The target was an RNase III domain-containing protein from Fusarium: MDFSSGFGPKVSQCEAIIGYCFNSKVLCAEALNAAADSKSVYILDGILQRMPKNDRLAVYGDSAAAFYLCSIWVQRGLDKHCWTMLRHDLISNENLARVGMEYGLHACINVNGGTVQVTPGMVATAVEAILGAVERDGGHDTLARVMAHLGLTQHALLSLIGCELLT

The starting design was a 71-residue minibinder: QLRINPEYMDPEFIELYRAIEAELEKAGSSESAKAAAAQRGVDAFNEENADAEDGDPINFMWLSSSDDDDQ

Co-folded model of the target and the binder:
Amino acid sequence: MDFSSGFGPKVSQCEAIIGYCFNSKVLCAEALNAAADSKSVYILDGILQRMPKNDRLAVYGDSAAAFYLCSIWVQRGLDKHCWTMLRHDLISNENLARVGMEYGLHACINVNGGTVQVTPGMVATAVEAILGAVERDGGHDTLARVMAHLGLTQHALLSLIGCELLT
Amino acid sequence: QLRINPEYMDPEFIELYRAIEAELEKAGSSESAKAAAAQRGVDAFNEENADAEDGDPINFMWLSSSDDDDQ
């Protein structure tokens, strides 16, 4: 099958890596798009359209991921210093780039032609955009599952099993 | 029949549309055949426009509705 030689199934690859199949493939494709929207197009249901760059979706995704982590932080009664550590350790650009490269998401990113290499910043932005797309497509519970799947909820401050006492 | 978003009527987009449509008219009916044909149209457009001042190639994705990953 030489379907992939003419264009890569980057959306399907991303879905396999994150363990979630999007209801809207367009949301996933937008999240993967680091190329300029003047140079990115797609066909869905017989309509040719431009694909937006992922930067707005990345802003949404950063907020959604932070909100989810913050909800756990509040529930566990942790102090503000712990919040600073959680946010930095789990969803900083540095850690998101590392996670994206470790899981192979950097290979799914759509870039401008041969003039642009995939940088760590682009990987971090794409991971944020993917999390944003997951939340928009599948809601909070789906985002939580994908973040856990990517190790983005693994932290010493969060490593409690079952219900813990806050007394 | 391939259509375009009417908000995008610039000459480059229309030229791209025509290149893709020409290949789709030759394609078989399967999703993979259509996707391959559309990619050939994009590749032809990119080849013809490689010398343009802003000649970076068009990136293309064939997308399907949510339940169509069968081959």

The site centred on two target strands, Ser40 to Leu44 and Ile47 to Arg50. Binder residues 59 to 63 paired with the first, while the binder's opening loop and first helix covered the second. All structures and binding changes were predicted by computation, and none was confirmed by measurement. Each candidate was made from, and judged against, the best design so far, called the reference.

## Candidate 1

The predicted effect of Ala38Tyr/Phe60Pro/Leu63His on binding was a large reduction. In the binder's strand, Phe60 had packed against target Val41, Tyr42 and Ile43, while Leu63 had made backbone hydrogen bonds with that isoleucine. Both replacements only grazed the target. Proline lacks a backbone NH and probably disturbed the strand, outweighing new helix packing by Tyr38 on target Phe3 and Ile43.

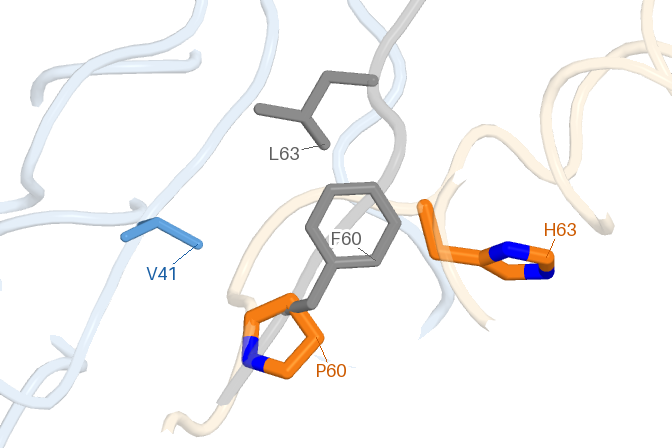
Leu63His and Phe60Pro near target Val41, with the old binder laid onto the new pose, old side chains gray, new ones orange and target residues blue. Throughout, dashed lines are the polar contacts of just the one model drawn; only those that persist from model to model count as bonds in the text.

## Candidate 2

Given Phe60Trp/Gln71Leu, the model expected diminished binding. Tryptophan kept target Val41 but exchanged Tyr42 and Ile43 for Ser5 and Gly6, suggesting that the larger ring did not fit where phenylalanine had. The binder's terminal Leu71 made no lasting contact.

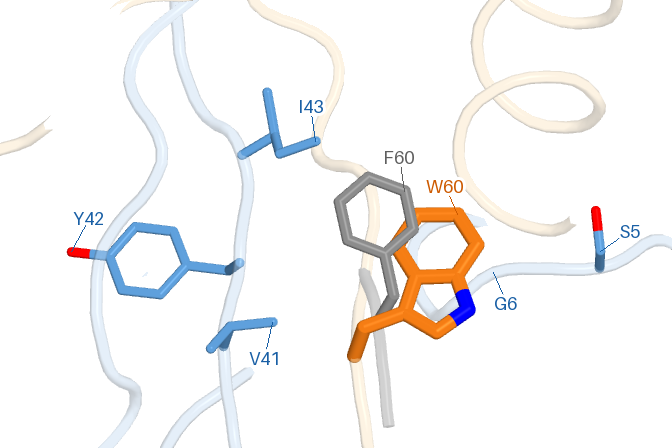
Phe60Trp with target Ser5, Gly6, Val41, Tyr42 and Ile43.

## Candidate 3

The modelled interaction of the Asn5Tyr/Ser32Leu/Leu63Lys variant lost strength. Lys63 preserved the strand pairing but left target Val26 and Tyr42, a greasy patch probably ill suited to a charge. Binder Tyr5 packed on target Ile47 and Gln49 but lost asparagine's backbone bond to Leu48. Leu32, in the binder's second helix, stayed clear.

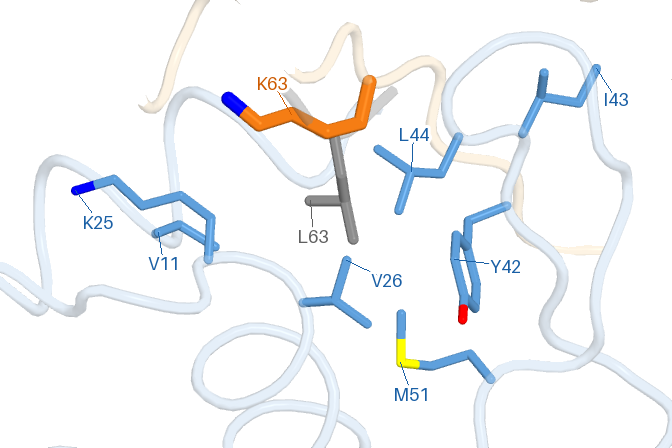
Leu63Lys with target Lys25, Val26, Tyr42 and Leu44.

## Candidate 4

The Asn59Gln/Met61Ala variant was predicted to perform better than the reference. Both strand positions kept their backbone pairing and now packed on target Phe7, although Gln59 lost a bond to the target's Val111 backbone and Ala61 gave up target Ala29. The smaller alanine may have made room for that aromatic ring, but neither replacement was tested alone. Both were carried forward.

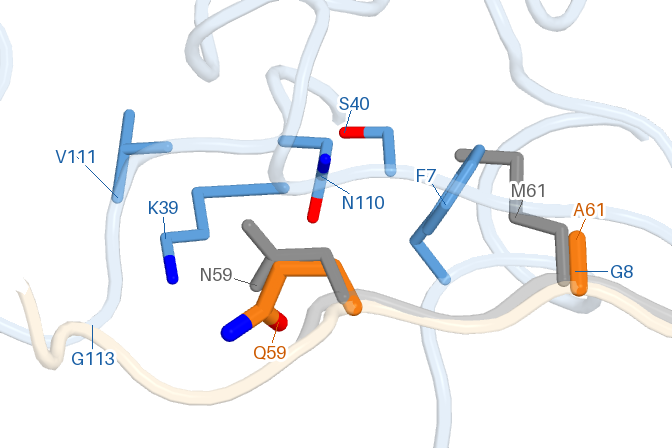
Asn59Gln and Met61Ala with target Phe7, Lys39, Asn110 and Val111.

## Candidate 5

With Asp54Tyr/Phe60Tyr, predicted affinity fell sharply. Of its former target partners, position 60 kept only Ile43, losing Val41, Tyr42 and a backbone bond to Phe7. The added hydroxyl may have been hard to accommodate on this nonpolar surface. The binder's loop residue Tyr54 gained a backbone bond to target Lys39 but removed a negative charge beside it.

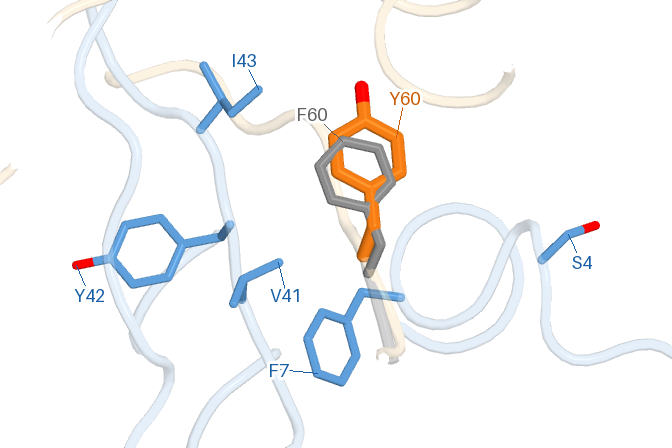
Phe60Tyr with target Phe7, Val41, Tyr42 and Ile43.

## Candidate 6

The computed effect of Ala36Ile/Gln71Ile was neutral. Neither the helix position nor the chain end held on to the target before or after, so the added hydrophobic surface apparently had no partner. The reference was kept.

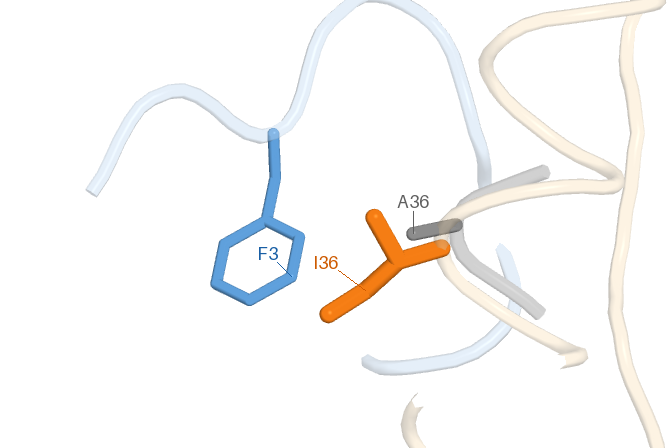
Ala36Ile with target Phe3.

## Candidate 7

Given Ser32Thr/Gly55Ala, the model expected essentially unaltered binding. Binder Ser32 had only brushed target Met1 and Phe3, and threonine made no lasting contact. Loop position 55 lay outside the interface in both forms, and neither replacement was retained.

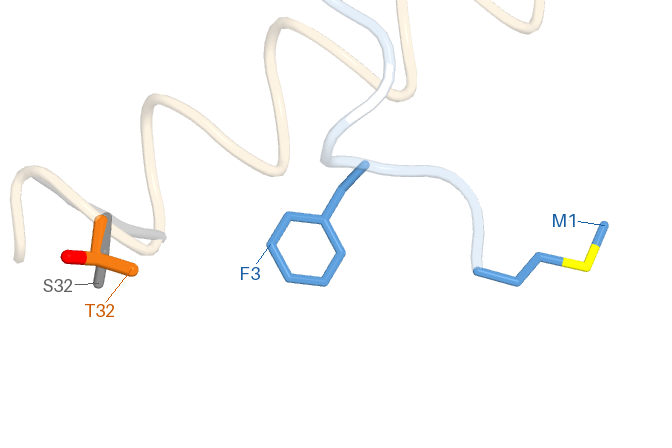
Ser32Thr with target Met1 and Phe3.

## Candidate 8

The modelled interaction of the Ala36Trp/Gln59His/Ala61Tyr variant lost much of its strength. His59 traded target Phe7 and Asn110 for Val111, Tyr61 added contacts with target Tyr42 and Asn110, and Trp36 skimmed target Ser5. Between the new strand rings, binder Phe60 lost target Tyr42 and its backbone bond to Phe7, which suggested crowding.

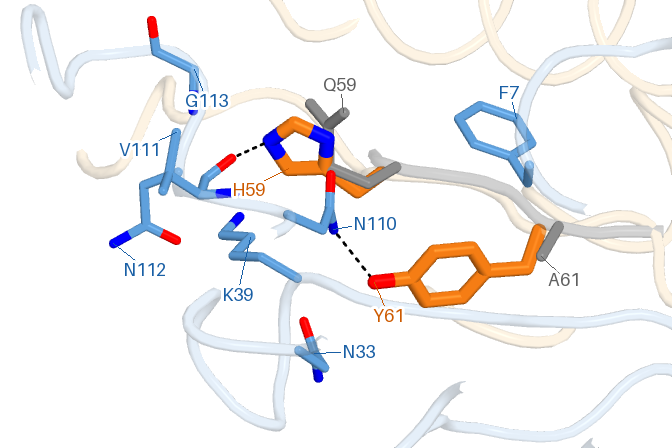
Gln59His and Ala61Tyr with target Phe7, Asn110 and Val111.

## Candidate 9

The Gln59Pro/Phe60Leu variant was predicted to perform far worse than the reference. Leu60 retained phenylalanine's packing partners. Pro59 added packing on target Ser5 and Ser40 but lost the backbone bond to Lys39, a residue that binder Asp56 also released. Interrupted pairing at the start of the strand was a plausible cause.

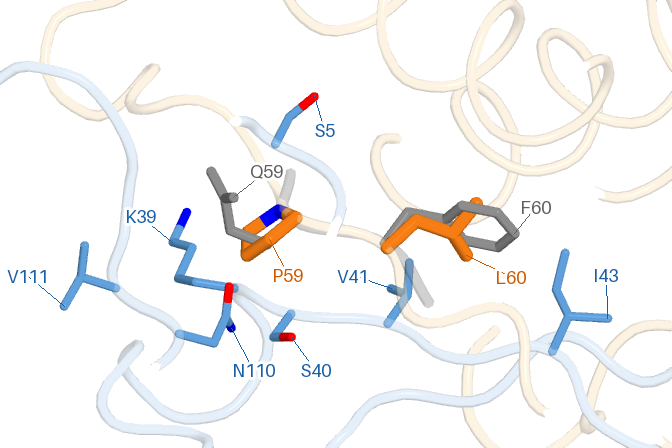
Gln59Pro and Phe60Leu with target Ser5, Lys39, Ser40, Val41 and Ile43.

## Candidate 10

With Ala36Gly/Gln39Arg, predicted affinity fell. Binder Arg39 lay as loosely against target Ser5 and Gly6 as glutamine had, and Gly36 stayed clear. Binder Phe60 lost target Tyr42, but the contacts explained little else. Glycine may have destabilized the binder's second helix.

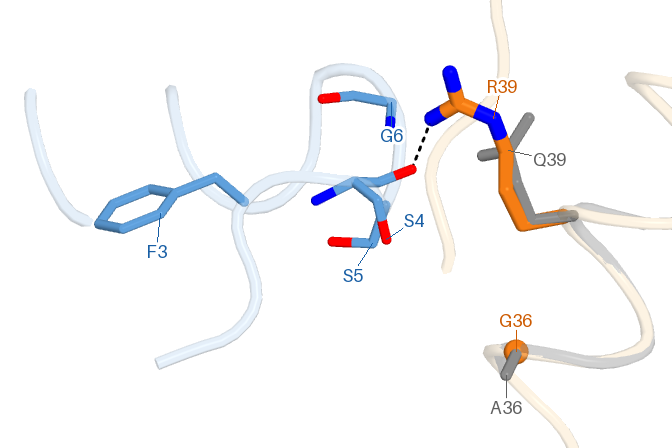
Gln39Arg and Ala36Gly with target Phe3, Ser5 and Gly6.

## Candidate 11

The predicted effect of Arg3Phe/Leu63Met was a reduction in binding. In the binder's opening loop, Phe3 kept the backbone pairing but lost arginine's packing on target Ile47 and its hydrogen bond to the Asp45 backbone. Met63 exchanged target Ala29 for Lys25 and Leu44, and binder Phe60 lost its bond to target Phe7. Either replacement could have been responsible.

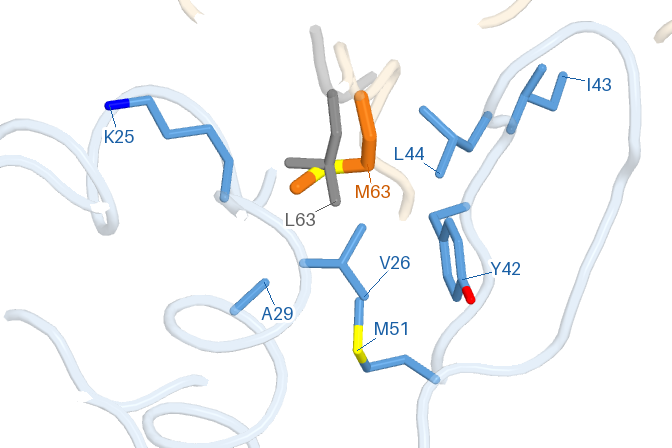
Leu63Met with target Lys25, Val26, Ala29, Tyr42 and Leu44.

## Candidate 12

Given Tyr8Asp/Phe13Met/Leu63Phe, the model expected about the same binding. Binder Asp8 added a hydrogen bond to the target's Arg50 backbone, Met13 reached target Val41, and Phe63 extended to target Lys25 and Met51. These gains may have been offset as binder Gln59 left target Asn110 and binder Phe60 lost its bond to target Phe7. The reference stood.

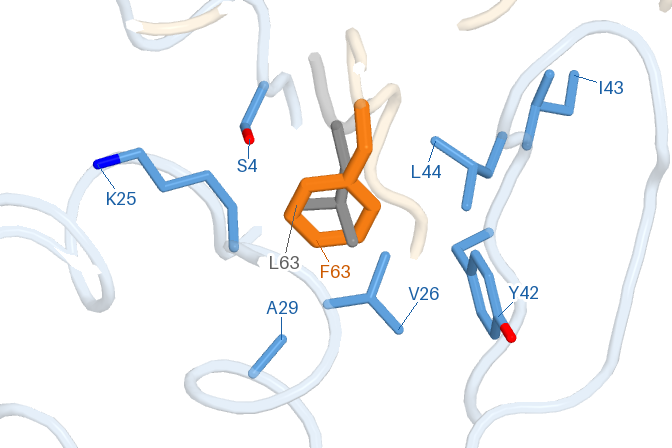
Leu63Phe with target Lys25, Val26, Ala29 and Tyr42.

## Candidate 13

The modelled interaction of the Leu2Thr/Phe60Met variant weakened. Binder Leu2 had packed on target Ile43 and Leu48, whereas the smaller, more polar threonine made only glancing contact. Met60 kept its backbone bond but missed target Tyr42. Both changes probably reduced the burial of nonpolar surface.

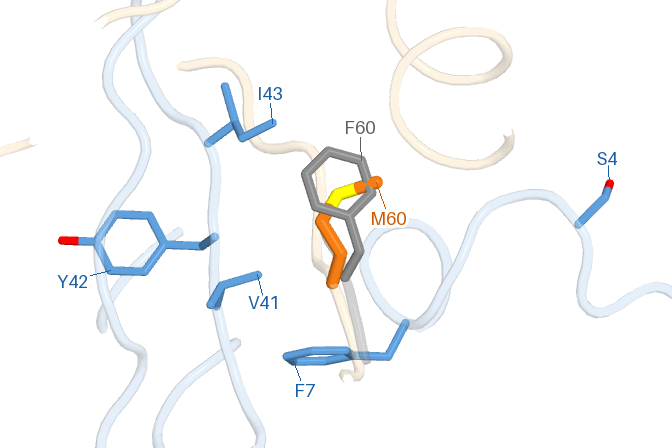
Phe60Met with target Phe7, Val41, Tyr42 and Ile43.

## Candidate 14

The Gln39Leu/Leu63Ala variant was predicted to perform far worse than the reference. Ala63 kept the backbone pairing and touched target Leu44, but appeared too short for Val26, Ala29 and Tyr42. Binder Leu39 lost glutamine's light contact with the target, and binder Gln59 and Phe60 both disengaged from target Phe7.

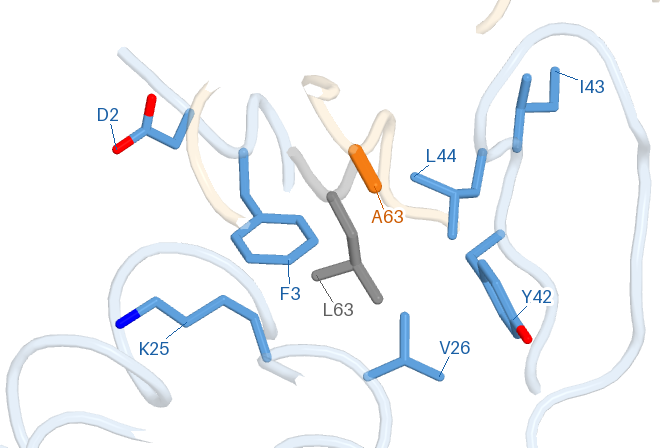
Leu63Ala with target Val26, Tyr42, Ile43 and Leu44.

## Candidate 15

With Ile4Trp/Ile58Ala/Gln59Asp, predicted affinity fell steeply. The model could not place this variant reliably, so its contacts could not explain the result. In the reference, binder Ile4 had packed on target Leu48, Ile58 on target Lys39 and Val41, and Gln59 on target Phe7 and Asn110. Added bulk, lost bulk or the new charge could each have disrupted that packing.

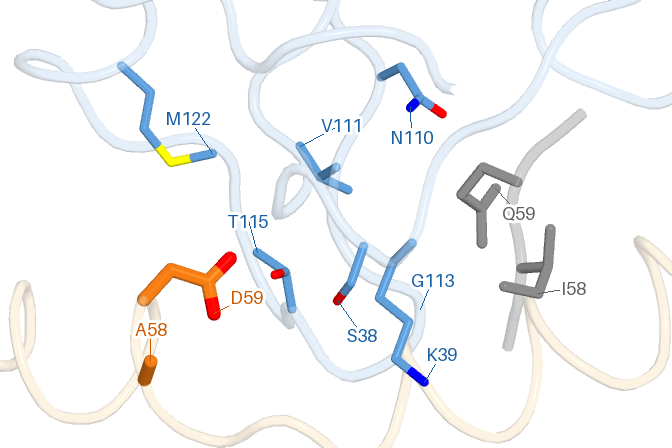
Gln59Asp and Ile58Ala near target Lys39, Asn110 and Val111, with the variant laid onto the earlier design's pose.

## Candidate 16

The computed effect of Tyr8Gln/Phe13Met/Gln71Arg was an improvement in binding. Binder Gln8 added a hydrogen bond to the target's Arg50 backbone, while Met13 preserved packing on target Leu48, Gln49 and Arg50. The first helix may have settled more closely: its Glu12 formed a salt bridge with target Arg50, and its Leu16 and Ile20 reached target Leu48 and Ile43, respectively. Arg71 made no lasting contact. All three replacements were carried forward, their separate contributions unresolved.

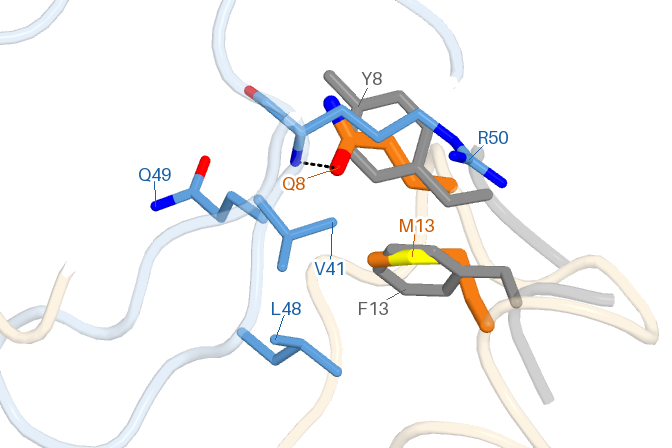
Phe13Met and Tyr8Gln with target Val41, Leu48, Gln49 and Arg50.

## Candidate 17

Given Phe60Ile/Leu63Phe, the model expected diminished binding. Phe63 added target Lys25 and Leu44, but Ile60 lost target Tyr42 and the bond to Phe7, and binder Gln59 lost its packing. Since Leu63Phe had been tolerated in candidate 12, the branched isoleucine was the likelier cause, although the backgrounds differed.

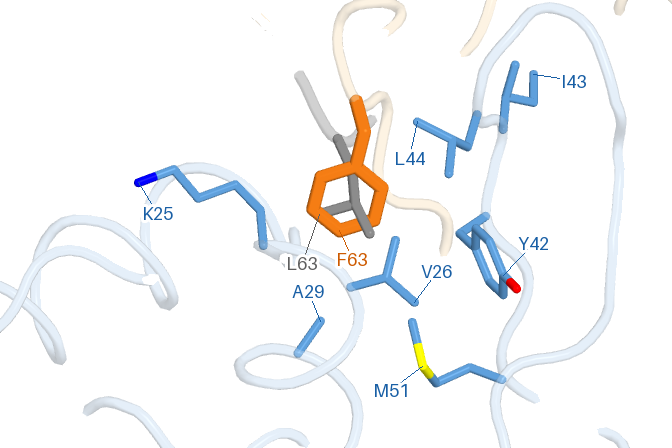
Leu63Phe with target Lys25, Val26, Ala29, Tyr42 and Leu44.

## Candidate 18

The modelled interaction of the Tyr17Phe/Gln59Met variant gained strength. Met59 kept glutamine's backbone pairing and its packing on target Phe7 and Asn110, and also reached Ser5, to which binder Phe60 gained a backbone bond. A flexible, nonpolar chain probably suited this spot. Helix position 17 only brushed target Leu48 in either form, though a contribution could not be excluded. Both replacements were retained.

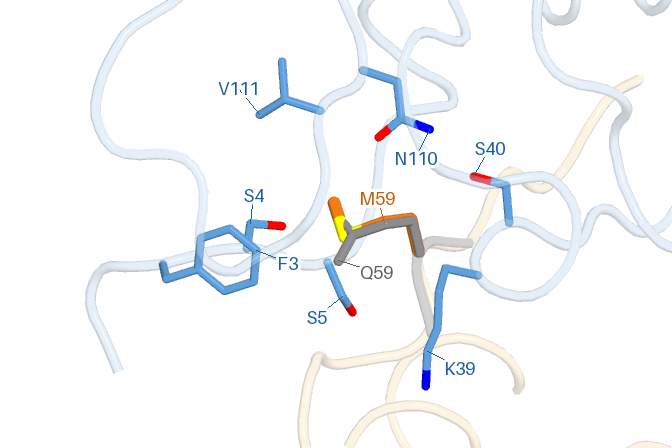
Gln59Met with target Ser5, Lys39, Ser40 and Asn110.

## Candidate 19

The Met59Gln/Phe60Ile variant was predicted to perform worse than the reference. Gln59 bonded to the target's Val111 backbone but lost packing on Ser5 and Asn110, and Ile60 again missed target Tyr42. Hydrogen bonds to target Ser5 from binder positions 39, 43 and 60 also disappeared, suggesting a looser hold on the target's N-terminal loop.

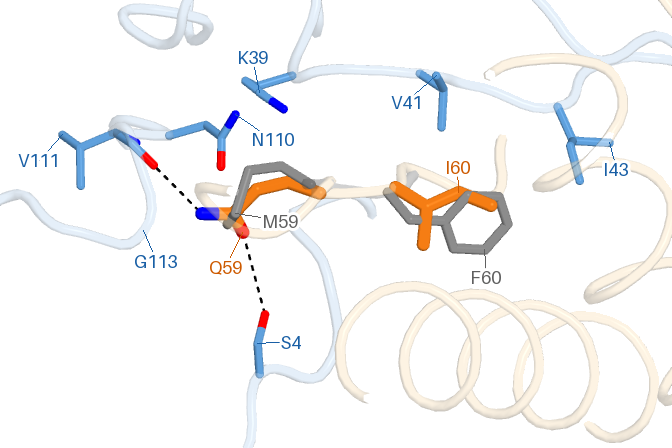
Met59Gln and Phe60Ile with target Lys39, Val41, Ile43, Asn110 and Val111.

## The final design

Candidate 18 was the best overall, with a confidently modelled interface and far better predicted binding than the start. It carried Tyr8Gln/Phe13Met/Tyr17Phe/Asn59Met/Met61Ala/Gln71Arg.

Its sequence was: QLRINPEQMDPEMIELFRAIEAELEKAGSSESAKAAAAQRGVDAFNEENADAEDGDPIMFAWLSSSDDDDR

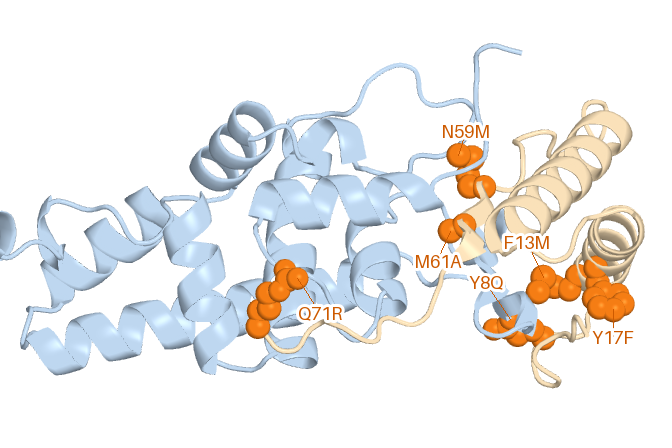
The final complex, with the target pale blue, the binder pale orange and side chains that differ from the start as orange spheres.

## What the target wants

The predictions favored an unbroken binder strand from 59 to 63, paired with target Lys39, Val41 and Ile43. Along it they preferred flexible methionine at 59 and small alanine at 61, both against target Phe7, with phenylalanine at 60 across target Val41, Tyr42 and Ile43. Position 63 appeared to need a sizeable hydrophobic side chain, such as leucine, against target Val26, Ala29 and Tyr42.

Beside the strand, the favored design covered target Val41, Ile43 and Leu48 with nonpolar binder residues at 2, 13, 16, 20, 58 and 62, and paired binder Arg3 and Asn5 with the target's second strand. It met target Arg50 with Gln8, Asp10 and Glu12, and target Lys39 with Asp54 and Asp56.

Most replacements were tested only in combination, but the predictions argued against proline in the strand, rings at 59 and 61 together, and a polar or very small residue at 63. Hydrophobic bulk away from the interface brought no predicted gain, and every candidate that replaced binder Phe60 was predicted to bind less well.